A binder for this site has to cover a hydrophobic patch while satisfying the charges around it. The target is a type II toxin-antitoxin system RelE/ParE family toxin from Cytophagales, and its mostly helical surface sets leucines, isoleucines and a phenylalanine beside both basic and acidic side chains. The structures and outcomes here are all computed, and none comes from a measurement.

Target sequence: MQKNLEYDVEFTFHAREDIREIVLWYRNEVEGLEDRFLISLKSSIDLIARNPTNYQVNFGVIRSILLNRFPYRVYYFIEEKVIKILAVIHLKRSPRYIRKRLK

Starting nanobody: DVQLQESGGGLVQAGGSLRLSCAASGSKLSFAIMGWWRQAPGKEREFVARINIFGFTDLADSVKGRFTISIDSAENTLALQMNRLKPEDTAVYYCFARSDDEYWGQGTQVTVSS

Predicted starting complex, target first:
């Protein structure tokens, strides 16, 4: 019996904007570094999709995963068979900022 | 397990247009970075264009304004629209995709006659 659920992954508008800003920032710092970020991000999203309940609950139903080698967290929640990526936020951001973004 | 397959190459007169396509087998075309490189006879492989999963694109200076890269989600293909082709665009064009691993297609010949 198959034990895993199939999940679609969706990005909110704000999550896509977060990613665009980060990509532009890394590209301006070092050409090619934005590719490393995108690879790390894609890998984390794949991990979430494979086992979405594996990661810590932060705020109510919202969970997060830390990117490998980059100082960002991906915030998401699970709604039925959909994983909603809410935000990609730098670790230096205050807890107040994070709560405001996720509410 | 993932295989990329190019199509749409051929012979075209200078000033003409061609549309290359790249399809993935064994996987959805959902990679962090996808793109095109080319290799002309006697030259090293060179970058042409790339696109990420969020639609952000880069093109080589030599093709800006003439080539457009896009993803067709419905067809699960990566496309390269090549307009105003020049003889110097003659090359084998390779599809490229990367996430954790790196994948390349077999290449498709584009020949632009004067």
């Amino acid at each position: 019996m198959q034990k895993n659920l199939e999940y679609d992954v969706e990005f909110t508008f704000h999550a896509r904007e977060d990613i665009r800003e980060i990509v532009l920032w890394y590209r301006n710092e070092v050409e090619g570094l934005e590719d490393r970020f995108l690879i790390s991000l894609k890998s984390s999203i794949d991990l979430i999709a494979r086992n979405p309940t594996n990661y810590q609950v932060n705020f109510g139903v919202i969970r997060s995963i830390l990117l490998n080698r980059f100082p960002y967290r991906v915030y998401y929640f699970i709604e039925e068979k959909v994983i909603k990526i809410l935000a990609v936020i730098h670790l230096k951001r205050s807890p107040r900022y994070i709560r405001k973004r996720l509410k | 397990d993932v295989q990329l397959q190019e199509s749409g190459g051929g012979l075209v007169q200078a000033g003409g247009s061609l549309r290359l396509s790249c399809a993935a087998s064994g996987s959805k075309l959902s990679f962090a970075i996808m793109g095109w490189w080319r290799q002309a006879p006697g030259k090293e492989r060179e970058f042409v264009a790339r696109i990420n999963i969020f639609g952000f694109t880069d093109l080589a200076d030599s093709v800006k304004g003439r080539f457009t890269i896009s993803i067709d989600s419905a067809e699960n293909t990566l496309a390269l629209q090549m307009n105003r082709l020049k003889p110097e665009d003659t090359a084998v064009y390779y599809c490229f995709a990367r996430s954790d691993d790196e994948y390349w297609g077999q290449g498709t010949q584009v020949t632009v006659s004067s």

Numbering is sequential along each chain, with no antibody scheme applied. At the start, CDR2 of the binder lays F54 against target F11, I19, L38 and L41. Binder R50 forms salt bridges with target E34 and D35, and binder D58 pairs with target R27. CDR1 rests on the target helix bearing D35, I39 and K42. Each round mutates the parent sequence, meaning the best binder so far, and is compared with it.

## Round 1: R50L/F56G

With R50L/F56G in CDR2, predicted binding is far weaker. Leucine cannot replace the arginine's salt bridges to target E34 and D35, and glycine has no side chain to cover target V23. The variant has no reliable placement, so the cost of each loss is unknown.

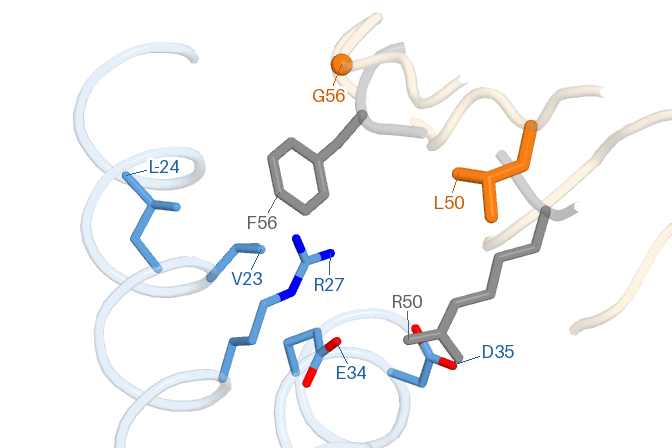
R50L and F56G near target V23, R27, E34 and D35, with old side chains gray, new ones orange and target residues blue. These views use one predicted model apiece and draw its polar contacts as dashes; the text counts only contacts that most of the models share.

## Round 2: A32I/F56R

A32I/F56R sends computed binding sharply down. In the parent sequence, A32 of CDR1 sits against target I39 and K42, and F56 against target V23. No convincing complex emerges, but isoleucine may be too bulky where a methyl group meets the helix.

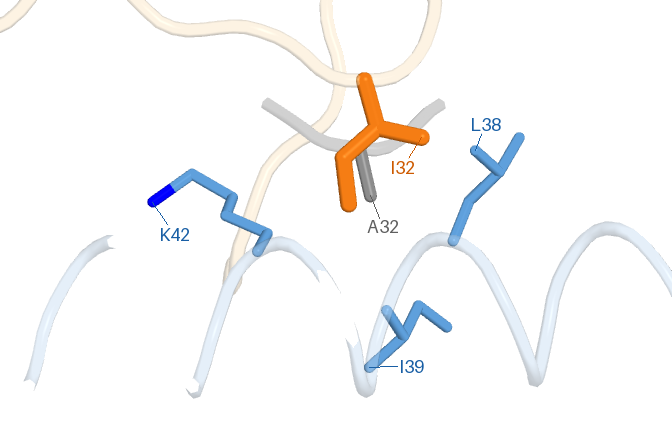
A32I beside target L38, I39 and K42.

## Round 3: N52D/R98Y

The modelled interface deteriorates badly with N52D/R98Y. Before the change, N52 in CDR2 rests on target L38, while R98 in CDR3 only grazes target I39. Putting a carboxylate against leucine could be costly, although the variant's position is too uncertain to confirm that.

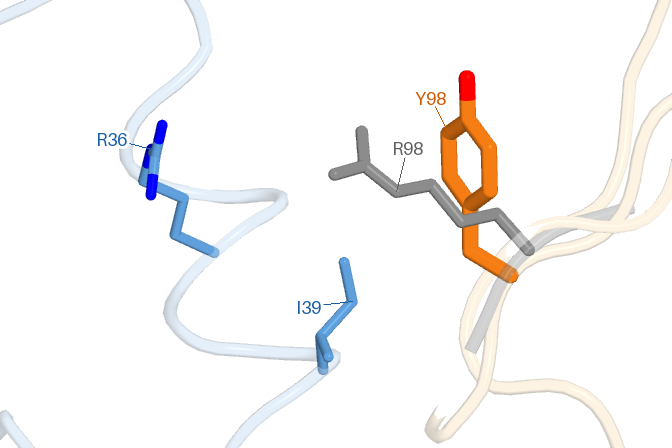
R98Y with target R36 and I39.

## Round 4: I53M/T57S

I53M/T57S makes the modelled interaction stronger, and both CDR2 mutations enter the parent sequence. Position 53 lies against target K42 before and after, and position 57 makes no lasting contact in either form. A flexible, unbranched methionine may fit better along the lysine, but the contacts alone do not explain the gain.

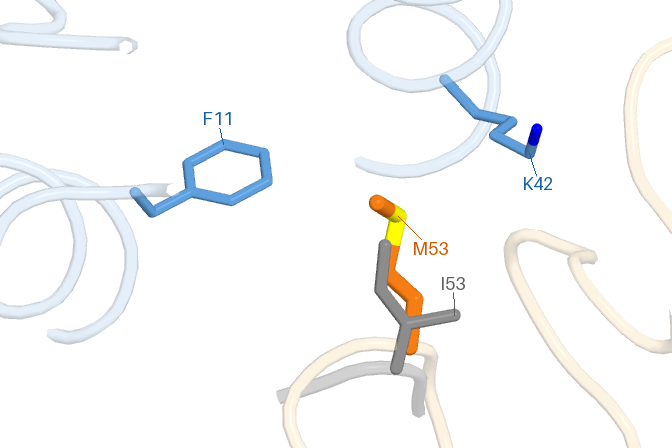
I53M alongside target F11 and K42.

## Round 5: F54Y/D58E/D100P

Predicted binding is weaker for F54Y/D58E/D100P. Tyrosine keeps the phenylalanine's contacts and adds a hydrogen bond to the backbone of target K42, and glutamate preserves the salt bridge to target R27. In CDR3, proline trades a hydrogen bond with target S43 for packing against target I39, while binder A32 loses target L38. Those losses, or proline's constraint on the loop, may outweigh the new contacts.

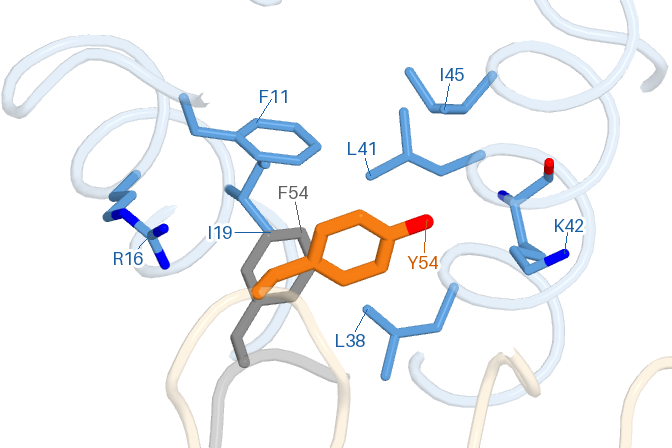
F54Y among target F11, R16, I19, L38, L41 and K42.

## Round 6: A32L/F54Y

Under A32L/F54Y, the modelled interaction gets much weaker. The binder can no longer be placed with confidence. Since Y54 was accommodated in round 5, suspicion falls on the leucine, which replaces an alanine tucked against target L38, I39 and K42.

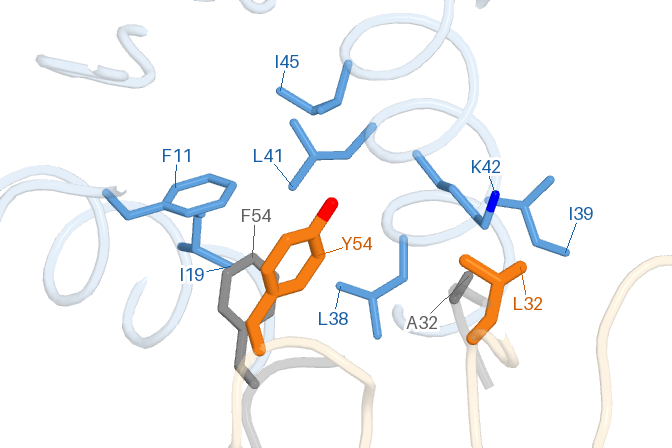
A32L and F54Y with target F11, I19, L38, I39 and K42.

## Round 7: I33F/F56L

Computed binding goes down with I33F/F56L. Position 33 in CDR1 still meets target D35 and I39, and position 56 still meets target R20, its partner in the current parent sequence. With the same neighbours on both sides, the contacts offer no clear explanation.

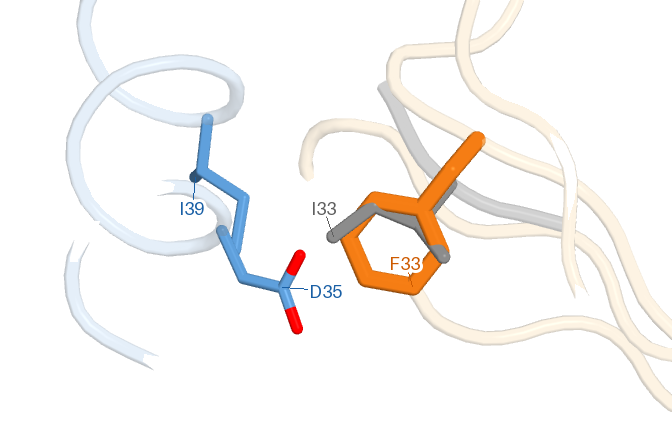
I33F next to target D35 and I39.

## Round 8: A32W/D100W

A32W/D100W leaves predicted binding far weaker. The aspartate that hydrogen-bonds to target S43 is gone, and the largest side chain now replaces the alanine facing target L38, I39 and K42. There is no dependable structure to inspect, but crowding at position 32 would fit rounds 2 and 6 as well.

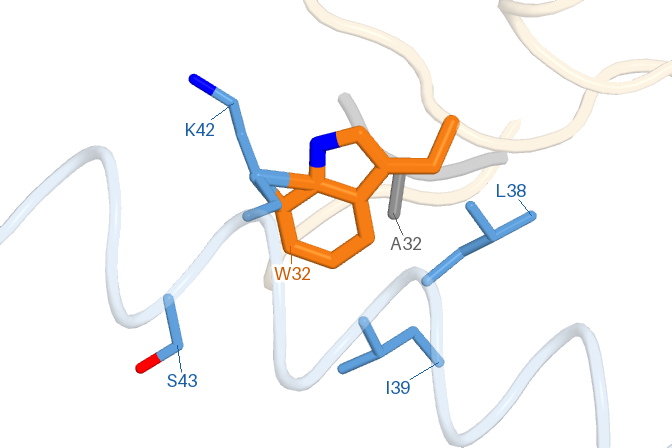
A32W near target L38, I39, K42 and S43.

## Round 9: N52L/D100N

Computed binding is essentially unchanged by N52L/D100N, so the parent sequence stays. Leucine takes over the packing against target L38, while N100 gives up the hydrogen bond to target S43. Target L41 passes from binder F54 to M53, and F54 picks up target R20. These small exchanges may simply cancel.

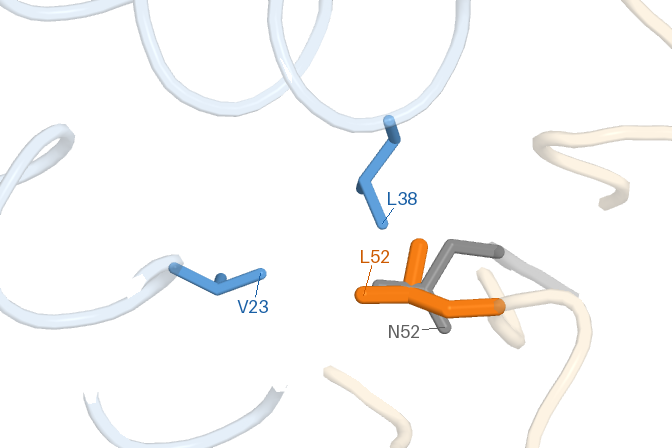
N52L with target V23 and L38.

## Round 10: S30W/F54V

With S30W/F54V the modelled interface improves, and the pair is carried forward. In CDR1, serine offered only a backbone hydrogen bond to target K42. Tryptophan keeps it, spreads over target V9, F11, K42 and I45, and hydrogen-bonds to target D46.

The smaller V54 holds target F11 and I19 but lets go of L38, L41 and R16. Elsewhere, binder M53 reaches target L41 and binder K28 pairs with target D8. The surface covered by tryptophan plausibly compensates for what valine gives up, though neither mutation is tested alone.

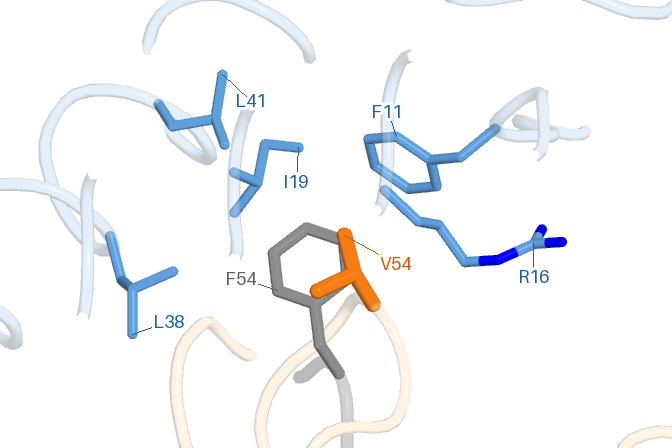
F54V among target F11, R16, I19, L38 and L41.

## Round 11: I33R/M53W

I33R/M53W brings a large fall in computed binding. Arginine might seem a natural partner for target D35, which I33 touches, but it would need room beside the helix. Tryptophan may likewise overfill the methionine's place against target L41 and K42. Without a trustworthy complex, either could be responsible.

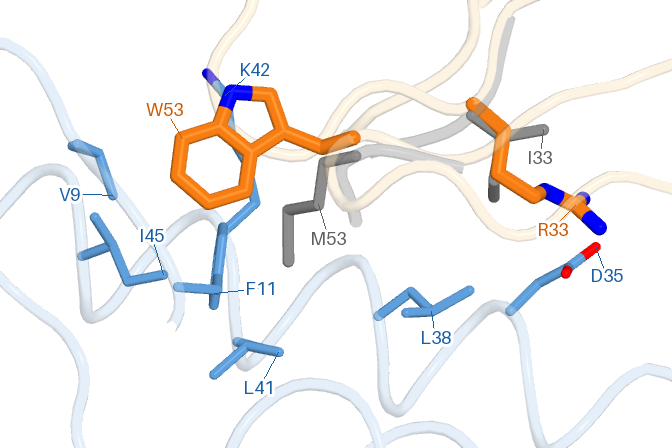
I33R and M53W, overlaid on the parent's pose, near target D35, L38, L41 and K42.

## Round 12: M53I/R98Y/D100I

The modelled interaction gets weaker with M53I/R98Y/D100I. Position 53 keeps target L41 and K42, position 98 keeps target I39, and position 100 loses only a glancing contact with that same isoleucine. These changes explain little, although the result agrees with round 4 in suggesting that position 53 prefers methionine to isoleucine.

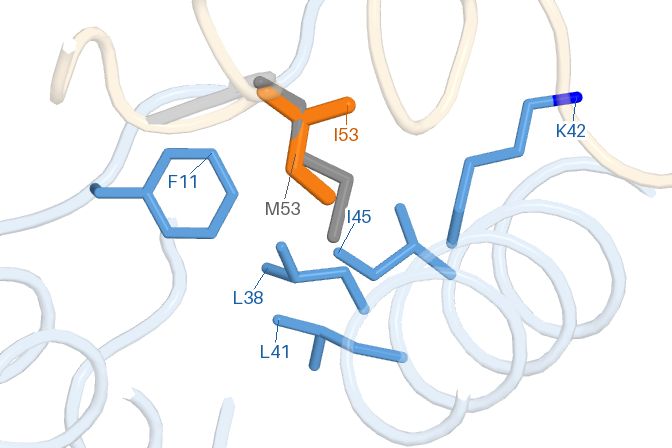
M53I beside target F11, L38, L41, K42 and I45.

## Round 13: D58K/S99I/D100E

For D58K/S99I/D100E, predicted binding is much weaker. Lysine puts a positive charge where aspartate paired with target R27, and isoleucine adds bulk where S99 lies against target K42. Repulsion is a reasonable guess, but the binder finds no well-defined position in which to check it.

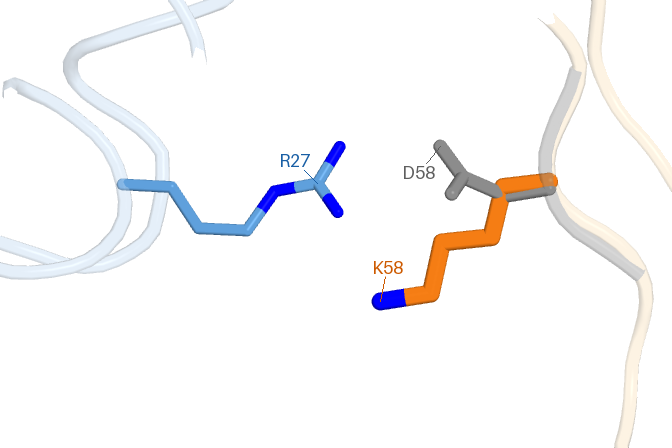
D58K, superimposed on the parent's pose, with target R27.

## Round 14: F31Q/I33R/V54W

F31Q/I33R/V54W makes the modelled interface deteriorate severely. F31 only brushes target K42, so the likelier causes are the changes at position 33, against target D35, and position 54, against target F11 and I19. As in round 11, a variant carrying R33 cannot be placed reliably, though again a new tryptophan comes with it.

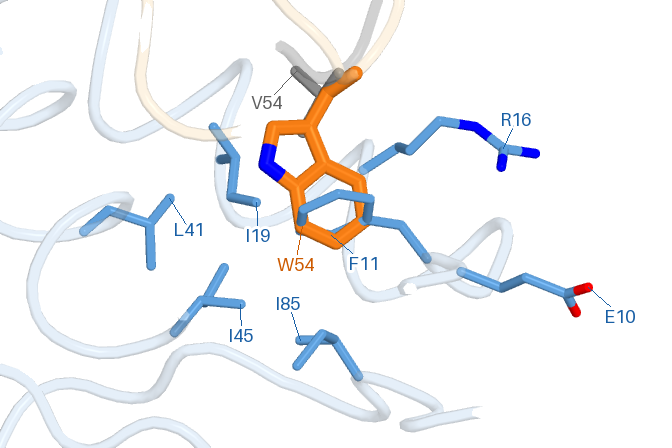
V54W, laid onto the parent's pose, near target F11, R16, I19 and L41.

## Round 15: F31V/A32Q/I33L

Computed binding drops steeply with F31V/A32Q/I33L. Q32 keeps target K42 but loses L38 and I39, and neither V31 nor L33 holds a steady contact. The binder shifts, breaking the hydrogen bonds from W30 to target K42 and D46. CDR2 gains some packing, including V54 on target R20 and V23, but that apparently cannot make up for unseating CDR1.

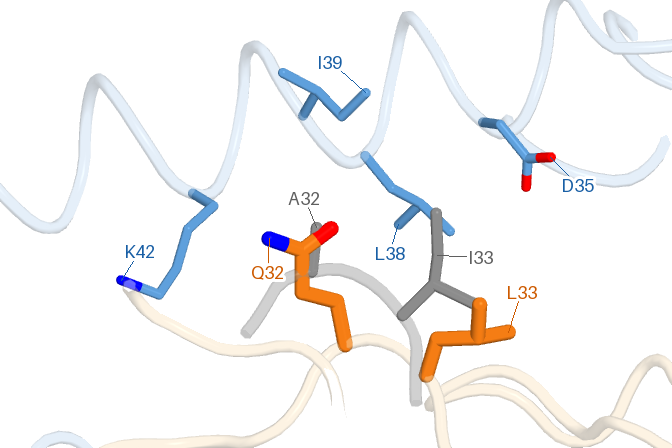
A32Q and I33L with target D35, L38, I39 and K42.

## Round 16: F56D/S99D

Predicted binding is stronger with F56D/S99D, which becomes the parent sequence. In CDR3, D99 keeps the serine's packing against target K42 and adds a salt bridge to it, despite lying near the like charge of target D46. D56 gives up the ring's packing on target R16 and R20, retaining a faint contact with R20. Meanwhile binder M53 gains target F11 and V54 gains target R16. The new ion pair is an attractive explanation, but this repacking may contribute too.

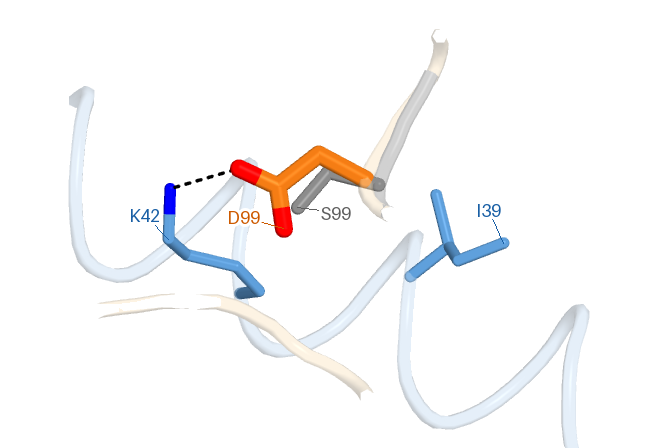
S99D beside target I39 and K42.

## Round 17: W30S/M53L/D100E

W30S/M53L/D100E leaves the modelled interaction about level and is not kept. Serine loses the tryptophan's broad packing and its bond to target D46, making just a backbone hydrogen bond to target K42. L53 retains target F11, L41 and K42, E100 stays peripheral, and binder R98 loses its salt bridge to target D35. The contacts do not explain why so much loss costs so little, which cautions against crediting round 10 to tryptophan alone.

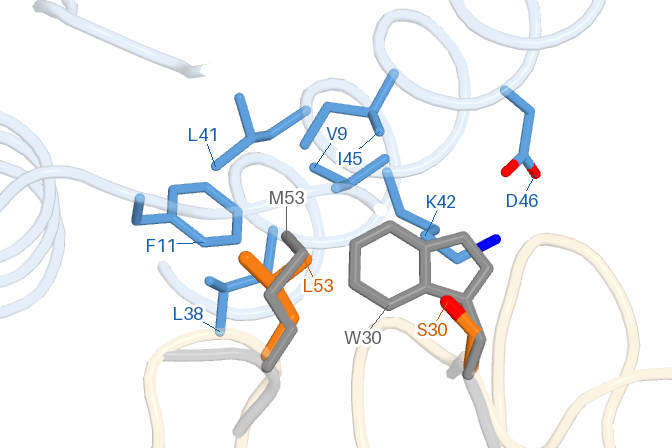
W30S and M53L near target V9, F11, L41, K42, I45 and D46.

## Round 18: D56Q/D58Q

With D56Q/D58Q, computed binding holds roughly steady, and the parent sequence keeps its aspartates. Q56 lies against target R20 and V23 and hydrogen-bonds to the R20 backbone, while Q58 touches target R27 without the former salt bridge. The binder moves, separating its K28 from target D8 and breaking the bond from W30 to target D46. Gains and losses appear to balance.

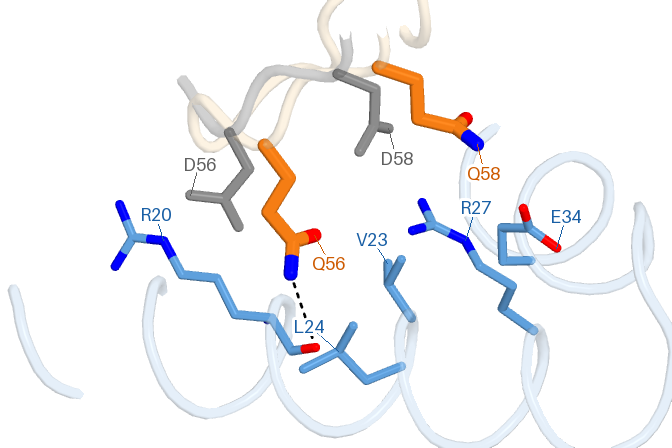
D56Q and D58Q with target R20, V23 and R27.

## Round 19: N52M/V54Y/D101R

The modelled interaction gets stronger with N52M/V54Y/D101R, and all three mutations are kept. Tyrosine loses the valine's backbone hydrogen bond to target R16 but extends its packing from target F11, R16 and I19 to R20, V23 and L38. M52 stays on target L38, and R101 has no persistent partner.

Wider coverage of the hydrophobic patch is a plausible reason for the gain. However, Y54 also appeared in the less favorable variants of rounds 5 and 6, so any benefit may depend on its neighbours or have been masked there.

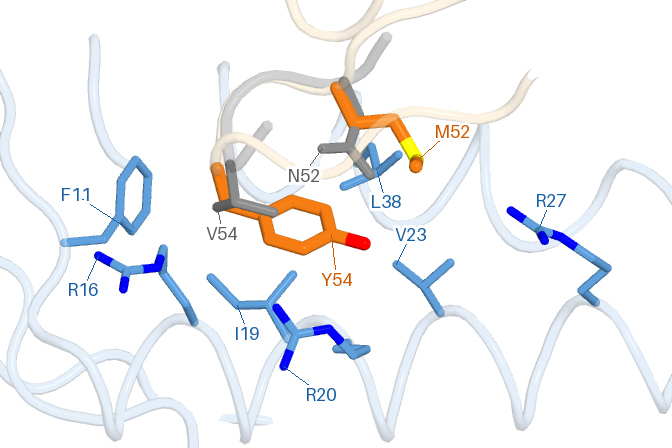
V54Y and N52M among target F11, R16, I19, R20, V23 and L38.

## The resulting design

The round 19 variant is the best overall, with predicted binding far stronger than at the start and a confidently modelled interface. Relative to the starting nanobody, it carries S30W/N52M/I53M/F54Y/F56D/T57S/S99D/D101R.

Final sequence: DVQLQESGGGLVQAGGSLRLSCAASGSKLWFAIMGWWRQAPGKEREFVARIMMYGDSDLADSVKGRFTISIDSAENTLALQMNRLKPEDTAVYYCFARDDREYWGQGTQVTVSS

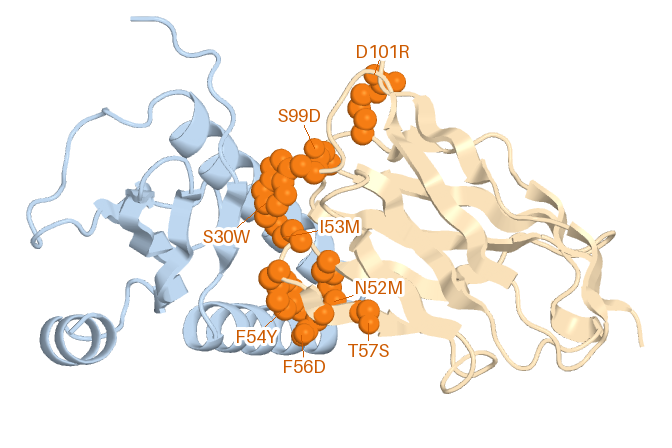
The whole final complex, with the target pale blue, the binder pale orange and side chains that differ from the start as orange spheres.

## What this target wants

The predictions favor a hydrophobic centre supplied by CDR2, although every preference here is inferred from mutations made in groups. Binder Y54 spans the patch around target F11, I19, V23 and L38, where phenylalanine and valine can also sit. Position 53 suits a flexible aliphatic side chain against target L41 and K42, with methionine favored and leucine tolerated. Position 52 accepts uncharged side chains against target L38.

In CDR1, the predictions favor keeping the small A32 and the aliphatic I33 against the target helix, since every variant that changes either fares worse. W30 extends the interface to target V9, I45 and D46, but appears replaceable.

Around this centre, the favored design matches charges: binder R50 with target E34 and D35, R98 with target D35, D56 with target R20, D58 with target R27, and D99 with target K42. Neutral glutamines are tolerated at 56 and 58. On the computed evidence, the changes to avoid are added bulk at 32, arginine at 33, aspartate at 52, tryptophan at 53 or 54, removal of R50, and positive charge at 56 or 58, facing the target's arginines.